User: The target is bacterial gamma-glutamyl-gamma-aminobutyrate hydrolase: MKPVIGITTHLDNSRPQKIYAAVSNSYVQSILMAGGIPVMLPVVEDQDMAAEYLSVIDGLLLSGGEDVCTMVYGENPIKEVEMFCPQRDSFEINLFAAAIEQNMPVLGICRGLQVMNTALGGTLYQDIFTQCKNILGHLPRRLPVDTLYHTISIKEDSILFDIFGKNELRVNSYHHQAAKDVADAFRPTAFSTDNIIEGIEHLSRTFVIGVQWHPEDLTVKHPHFIKLFKALVDAASRD

The starting design is a 79-residue minibinder: LNMQVTAFRYFGPKGLQYIIVINALQPEVSDEEALEYLAEALRREGLELSAVKILIYNKRKNDSGNVVLFFIVRVKPKN

Predicted complex (target, then binder):
């Protein structure tokens, strides 16, 4: 049977008097292209529900979204912090912590990388444009999301290198927060030319990877990015 | 103790665990003092320090120069 991949969602309250559990369809399509069964995981406040969700999935995809609340990593917010959802933060931190305890394959995308890092004691730049010197563009609001925007370097001893077969890629970008101090359990494995962390990998778990760009938006126009989702699905197929 | 605490509760394979993040609101905290901060944070969760095993501890400074303590603890079985 194909592996079941749980995809985290955000709470969408843009419509009057309704709140939706929502995620970009590009995550769903990318898992389908990779041969997995995509299922959406709604945000819930019941902290015991994380174990129930993990019992019905084979791999976890932490999707992109809003900012991570700065109190998660022990900081008061600067004025550049944008929208965040503490309910989603708490749910995903609990879910991720439980997932890695049982060595479940995990891929975190954009916000997902940031949740992974902060859940295990790391920190974020709350806004790279005011907090980093000589920063390049990372948030080209006028470009289609499937535009290859800047390059990243990939460490040759990384799982990312094994996946892509290259030590340099062109990727899209749509973020203003980024990993600052990486949690001890992770190491950075990819960087932009301005030294923003673009990839992290867990030191001891079989497959726990975060990426800062949006590969889910690239899989149709740039099919080599399917390799990342295929790697997650293959890791989730192990016995 | 004057502190800001964020705590996350989850079940691991070996039982109930917490991630506890403490902004100590001061620039220096010894490792002995760190246990006092943890004990107070645990009391807010209804737990005694003696009831947990500390799995991870680290200490860093945030951008305001204050110490942030990070703990992962596991609740000991009662029986």
């Amino acid at each position: 049977m194909k592996p079941v991949i749980g995809i985290t969602t955000h709470l969408d309250n843009s419509r009057p008097q309704k709140i939706y559990a929502a995620v970009s369809n590009s995550y769903v399509q990318s898992i389908l292209m990779a041969g997995g069964i995509p299922v959406m995981l709604p945000v819930v406040e019941d902290q015991d529900m994380a174990a129930e969700y993990l019992s019905v999935i084979d791999g976890l995809l932490l999707s992109g979204g809003e900012d991570v609340c700065t109190m998660v990593y022990g900081e008061n917010p600067i004025k550049e912090v944008e929208m965040f959802c503490p309910q989603r933060d708490s749910f995903e931190i609990n879910l991720f912590a439980a997932a890695i305890e049982q060595n479940m394959p995990v891929l975190g995308i954009c916000r997902g990388l940031q949740v992974m890092n902060t859940a295990l004691g790391g920190t974020l730049y709350q806004d790279i444009f005011t907090q980093c010197k000589n920063i390049l563009g990372h948030l080209p609001r006028r470009l289609p999301v499937d535009t290859l925007y800047h390059t990243i370097s990939i460490k040759e001893d990384s799982i990312l290198f094994d996946i892509f077969g290259k030590n340099e890629l062109r990727v899209n970008s749509y973020h203003h927060q980024a990993a600052k101090d990486v949690a001890d359990a992770f190491r950075p494995t990819a960087f932009s030319t301005d030294n923003i962390i673009e990839g992290i990998e867990h030191l001891s778990r079989t497959f726990v990877i975060g990426v800062q760009w949006h590969p889910e938006d690239l899989t149709v126009k740039h099919p080599h990015f399917i390799k990342l989702f295929k790697a997650l699905v293959d890791a989730a197929s192990r016995d | 103790l004057n502190m800001q605490v964020t705590a996350f509760r989850y079940f691991g394979p070996k039982g109930l665990q917490y991630i506890i993040v403490i902004n100590a609101l001061q620039p220096e905290v010894s490792d002995e003092e760190a246990l006092e901060y943890l004990a107070e944070a645990l009391r807010r969760e209804g737990l005694e320090l003696s009831a947990v095993k500390i799995l991870i501890y680290n200490k860093r400074k945030n951008d305001s120069g204050n110490v942030v303590l990070f703990f992962i603890v596991r609740v000991k079985p009662k029986n």

Where do they meet?

Advisor: The binder's strands lie across target residues M71 to E75, the helix from S90 to E101, and A119 to T123, with salt bridges to D48 and K180. All structures and outcomes here are computed, with no experimental confirmation. Each step alters the best design so far, called the parent.

User: The first step pairs F11R with Q26R. Binder F11, on strand 1, rests against target D48, while Q26, in a loop, has no lasting contact. In the model, do these swaps tighten or loosen the complex?

Advisor: They tighten the modelled complex, and both are kept. R11 only grazes target D48, A51 and A98, and R26 still has no steady partner. Added positive charge may suit this acidic surface, but neither swap can be credited alone.

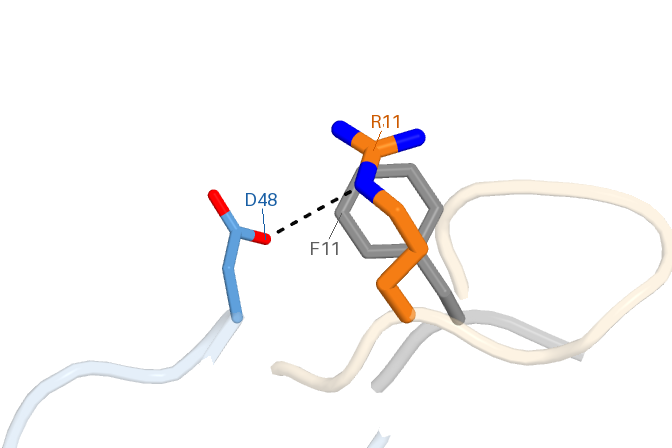
F11R beside target D48, with the old side chain gray, the new one orange and target residues blue. Here and below, any dashes link polar atoms that lie close in one sampled model; the discussion ignores those that don't recur across predictions.

User: Binder V21, on strand 2, touches target Y73. How would V21F change engagement?

Advisor: It greatly weakens predicted engagement, so the parent stays. No reliable bound arrangement emerges; perhaps the ring is too bulky for valine's place.

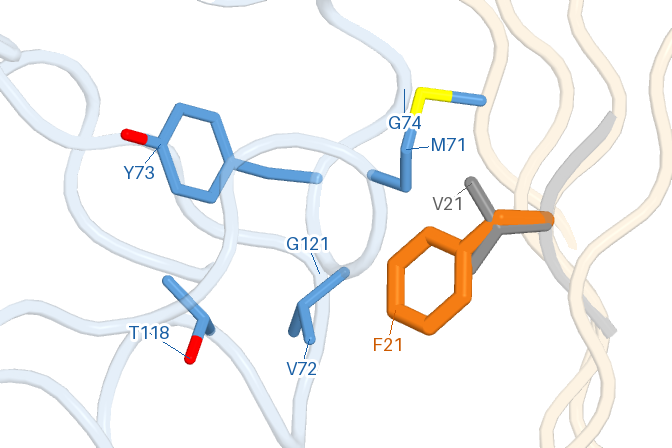
V21F laid onto the parent's pose, near target M71 to G74, T118 and G121.

User: Binder N58, on strand 3, has no steady target partner. Is N58K likely to harm binding?

Advisor: No, it is predicted to help, and it joins the parent. K58 forms a salt bridge with target D184, probably because lysine supplies the reach and charge that asparagine lacks.

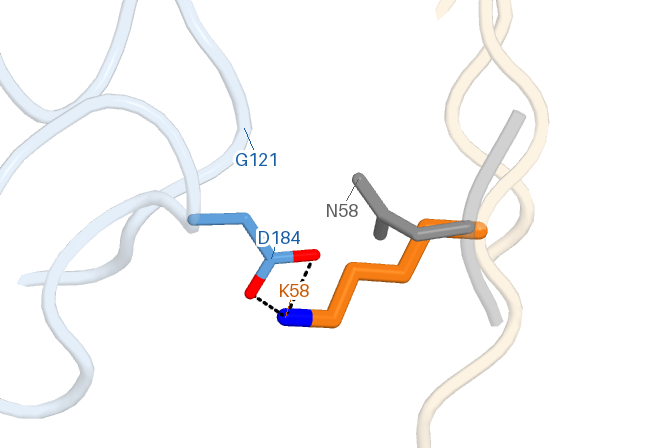
N58K with target G121 and D184.

User: Binder V21 lightly brushes target M71 to G74. Which binds more tightly, the V21H variant or the parent?

Advisor: The parent, by a wide predicted margin. H21 leans on target V72 and hydrogen-bonds to the V72 and T118 backbones, but binder R9 and Y10 lose contacts with target N94, and binder F70 with A119. Accommodating the ring seems to disturb the wider interface.

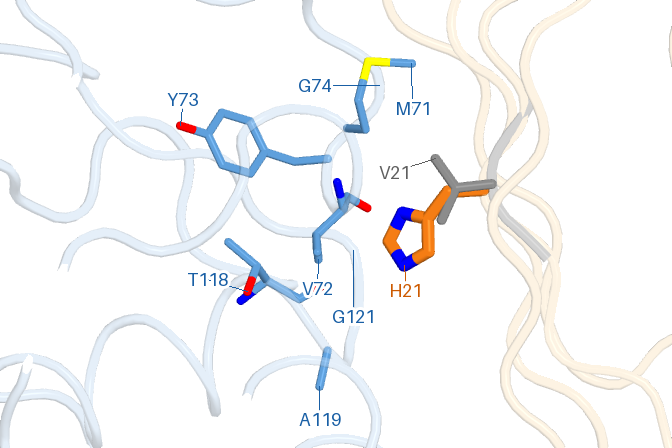
V21H among target M71 to G74, T118, A119 and G121.

User: Binder Q4, on strand 1, lies against target M71. By your best estimate, does Q4E strengthen, weaken or preserve binding?

Advisor: It weakens it, by this estimate, so Q4 stays. E4 still meets M71, so the cost may come from bringing negative charge to an acidic site.

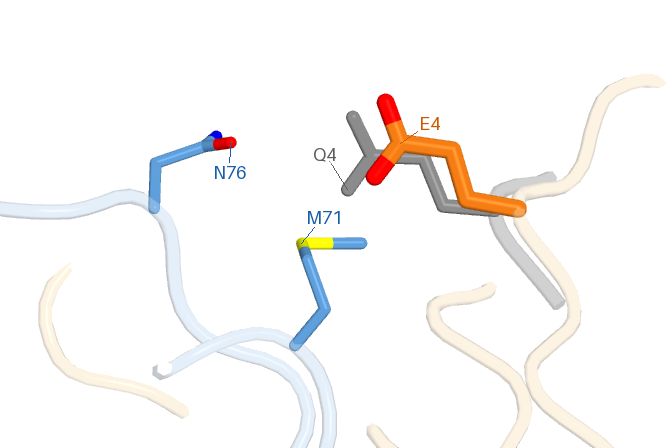
Q4E with target M71 and N76.

User: Binder R9, on strand 1, salt-bridges to target D48, and its backbone hydrogen-bonds to N94. Does R9H tighten or loosen the modelled complex?

Advisor: It loosens it in the model and is dropped. H9 keeps the backbone bond and hydrogen-bonds to target Q47, but the salt bridge goes, as does binder P13's contact with target Q102. The new bond probably cannot replace the charge pair.

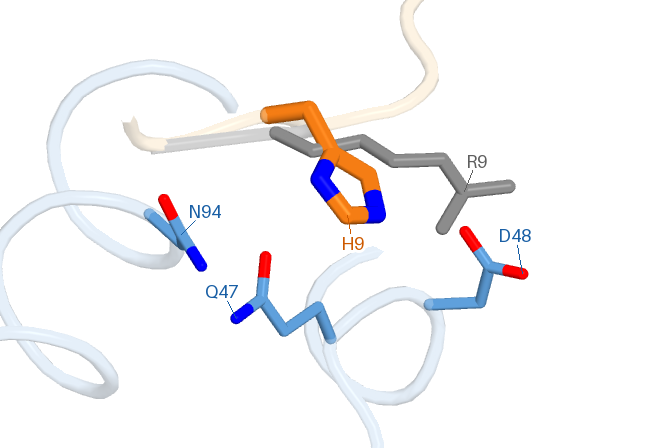
R9H with target Q47, D48 and N94.

User: Back at binder V21, which skims target M71 to G74, how would V21W change engagement?

Advisor: It weakens predicted engagement, so valine stays. W21 contacts target V72, Y73 and G121 and hydrogen-bonds to the V72 backbone, while binder R60 gains a salt bridge to target D181. However, binder K58, N62 and F70 lose contacts with target D184, G74 and A119, respectively. Again, bulk appears to unsettle neighbouring interactions.

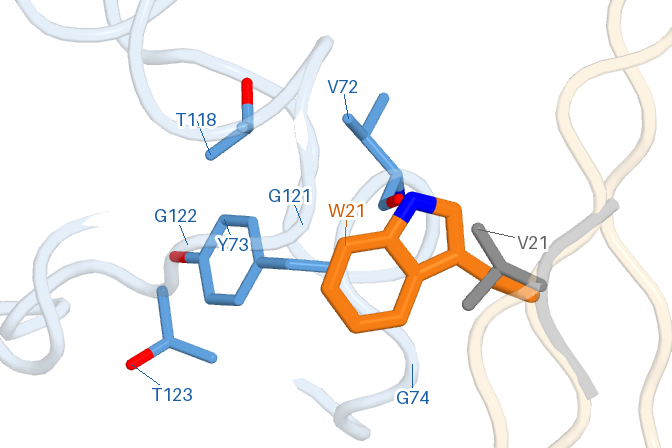
V21W near target V72 to G74, T118 and G121 to T123.

User: Binder R9 pairs with target D48, and F70, on strand 4, covers target A119, L120 and G121. Is R9M with F70A likely to be harmful?

Advisor: Yes, it is predicted to be very harmful, and neither swap is kept. The model cannot place this variant convincingly. Losing the charge, the aromatic surface or both could be responsible.

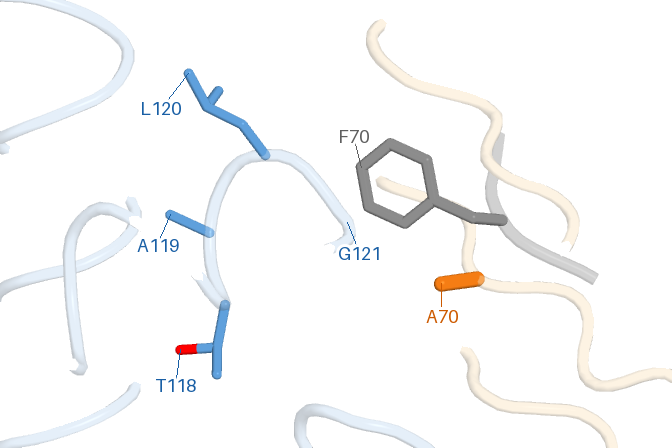
F70A beside target T118 to G121.

User: Binder K58 holds its salt bridge with target D184. Which binds more tightly, the K58M variant or the parent?

Advisor: The parent is predicted to bind far more tightly, and the variant finds no dependable placement. Methionine is long but uncharged, which suggests that lysine's advantage is its charge.

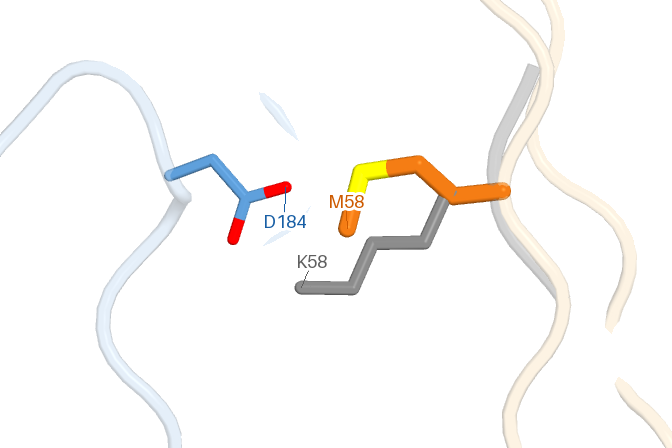
K58M laid onto the parent's pose beside target D184.

User: Binder T6, on strand 1, hydrogen-bonds to the backbone of target M71, and F70 sits on target A119 to G121. Would you estimate that T6Y with F70L strengthens, weakens or preserves binding?

Advisor: It weakens it greatly, by this estimate, so the parent stands. The bound geometry is uncertain. Tyrosine might crowd M71, or leucine might cover its patch poorly; this step cannot separate them.

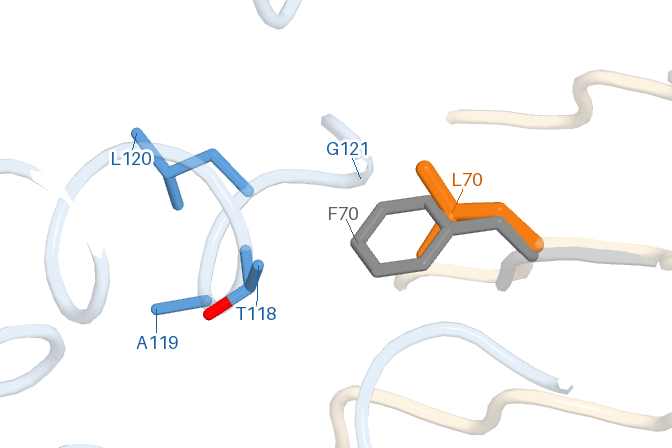
F70L beside target T118 to G121.

User: Binder Q4 still rests on target M71. In the model, does Q4H tighten or loosen the complex?

Advisor: It loosens the modelled complex sharply and is discarded. H4 hardly reaches M71. The ring may fit less well than flexible glutamine, though that scarcely explains so large a drop.

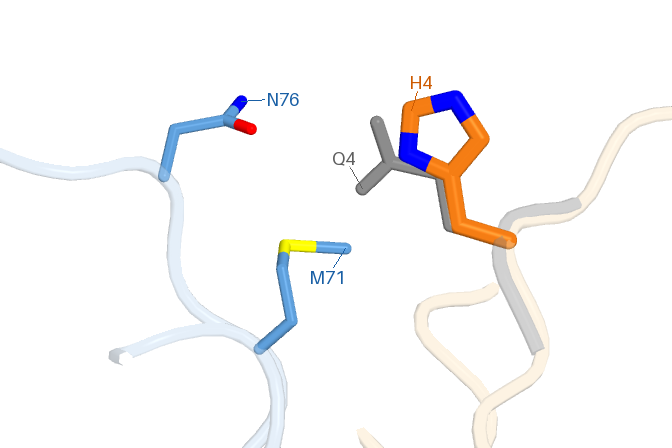
Q4H with target M71 and N76.

User: How would R9E change engagement, given binder R9's links to target D48 and N94?

Advisor: It weakens predicted engagement, so R9 stays. E9 touches target Q47 and keeps the backbone bond to N94. As with histidine, the missing D48 salt bridge is the likely cost.

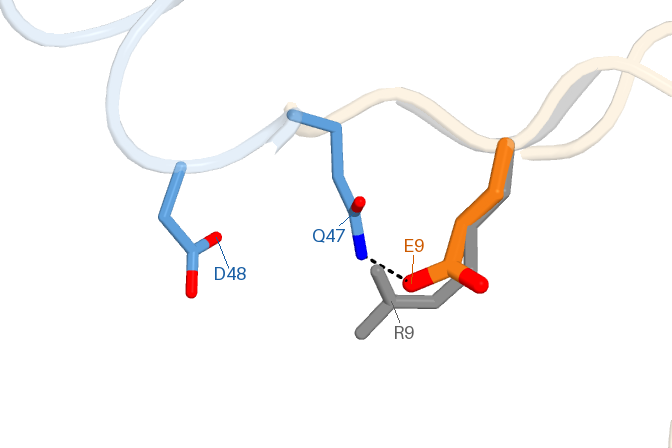
R9E with target Q47 and D48.

User: Binder T6 hydrogen-bonds to target M71's backbone. Is T6A likely to harm binding?

Advisor: No, it is predicted to be beneficial, and this variant becomes the parent. A6 nestles against M71, and binder Q4 gains a hydrogen bond to target N76. Binder P13 leaves target Q102, and K58 sits less closely against D184 but keeps the salt bridge. The smaller side chain may let strand 1 settle better.

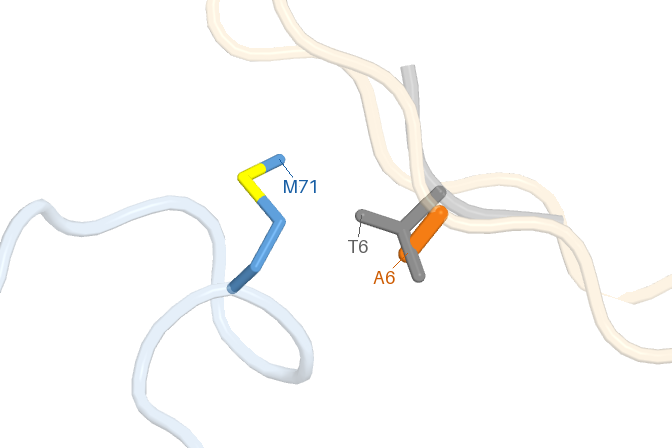
T6A beside target M71.

User: Binder R11 now just grazes target A98. Which binds more tightly, the R11I variant or the parent?

Advisor: Neither; they look about equivalent in the prediction, so R11 stays. I11 rests against target D48, suggesting that this position does not need a positive charge.

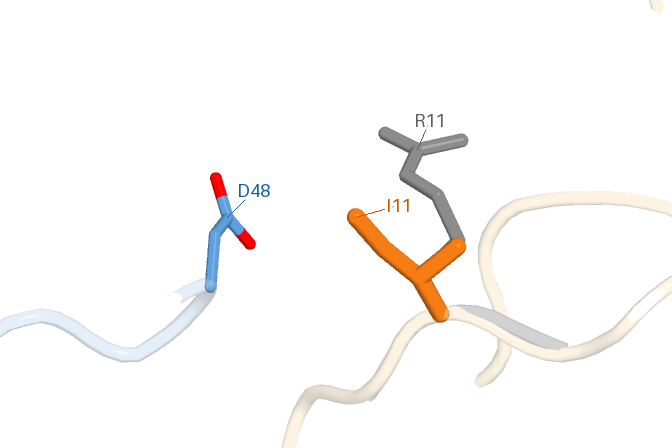
R11I beside target D48.

User: Binder F8, on strand 1, fits against target V72, S90 and I93. What is your best estimate for F8L?

Advisor: Predicted binding weakens greatly, and F8 is retained. L8 meets S90 and I93 but misses V72, and binder A6 loses its contact with target M71. Leucine seems too small to span this patch.

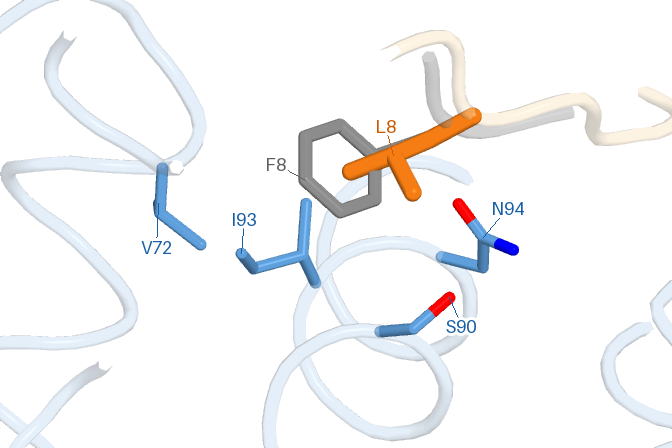
F8L with target V72, S90, I93 and N94.

User: Which design is best overall?

Advisor: The one carrying T6A, F11R, Q26R and N58K, which is predicted to bind far better than the start, with a confidently modelled interface: LNMQVAAFRYRGPKGLQYIIVINALRPEVSDEEALEYLAEALRREGLELSAVKILIYKKRKNDSGNVVLFFIVRVKPKN

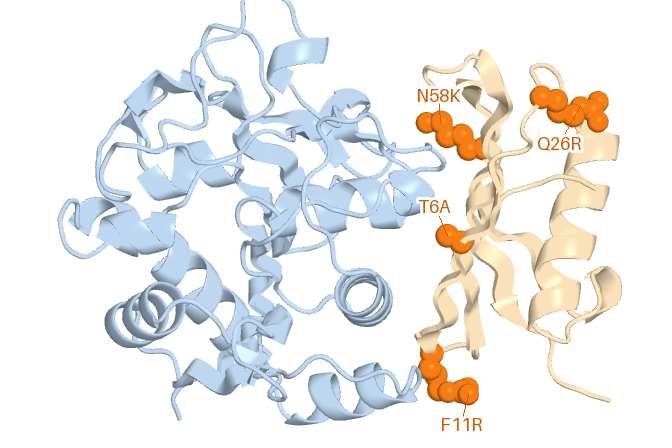
The final complex, with the target pale blue, the binder pale orange and side chains that differ from the start as orange spheres.

User: What does this target want from a binder?

Advisor: The predictions favor positive side chains that reach its acidic residues: binder R9 for target D48, and K58 for D184. They also favor an aromatic F8 spanning target V72, S90 and I93, a compact V21 against V72 and Y73, a small A6 at M71, and glutamine at position 4 for M71 and N76. Binder F70 looks worth keeping over target A119 to G121, although it changes only in paired swaps. Position 11 accepts arginine or isoleucine.

They disfavor rings at binder position 21, even ones that add hydrogen bonds, along with leucine at 8, glutamate or histidine at 4, and loss of the positive charge at 9 or 58.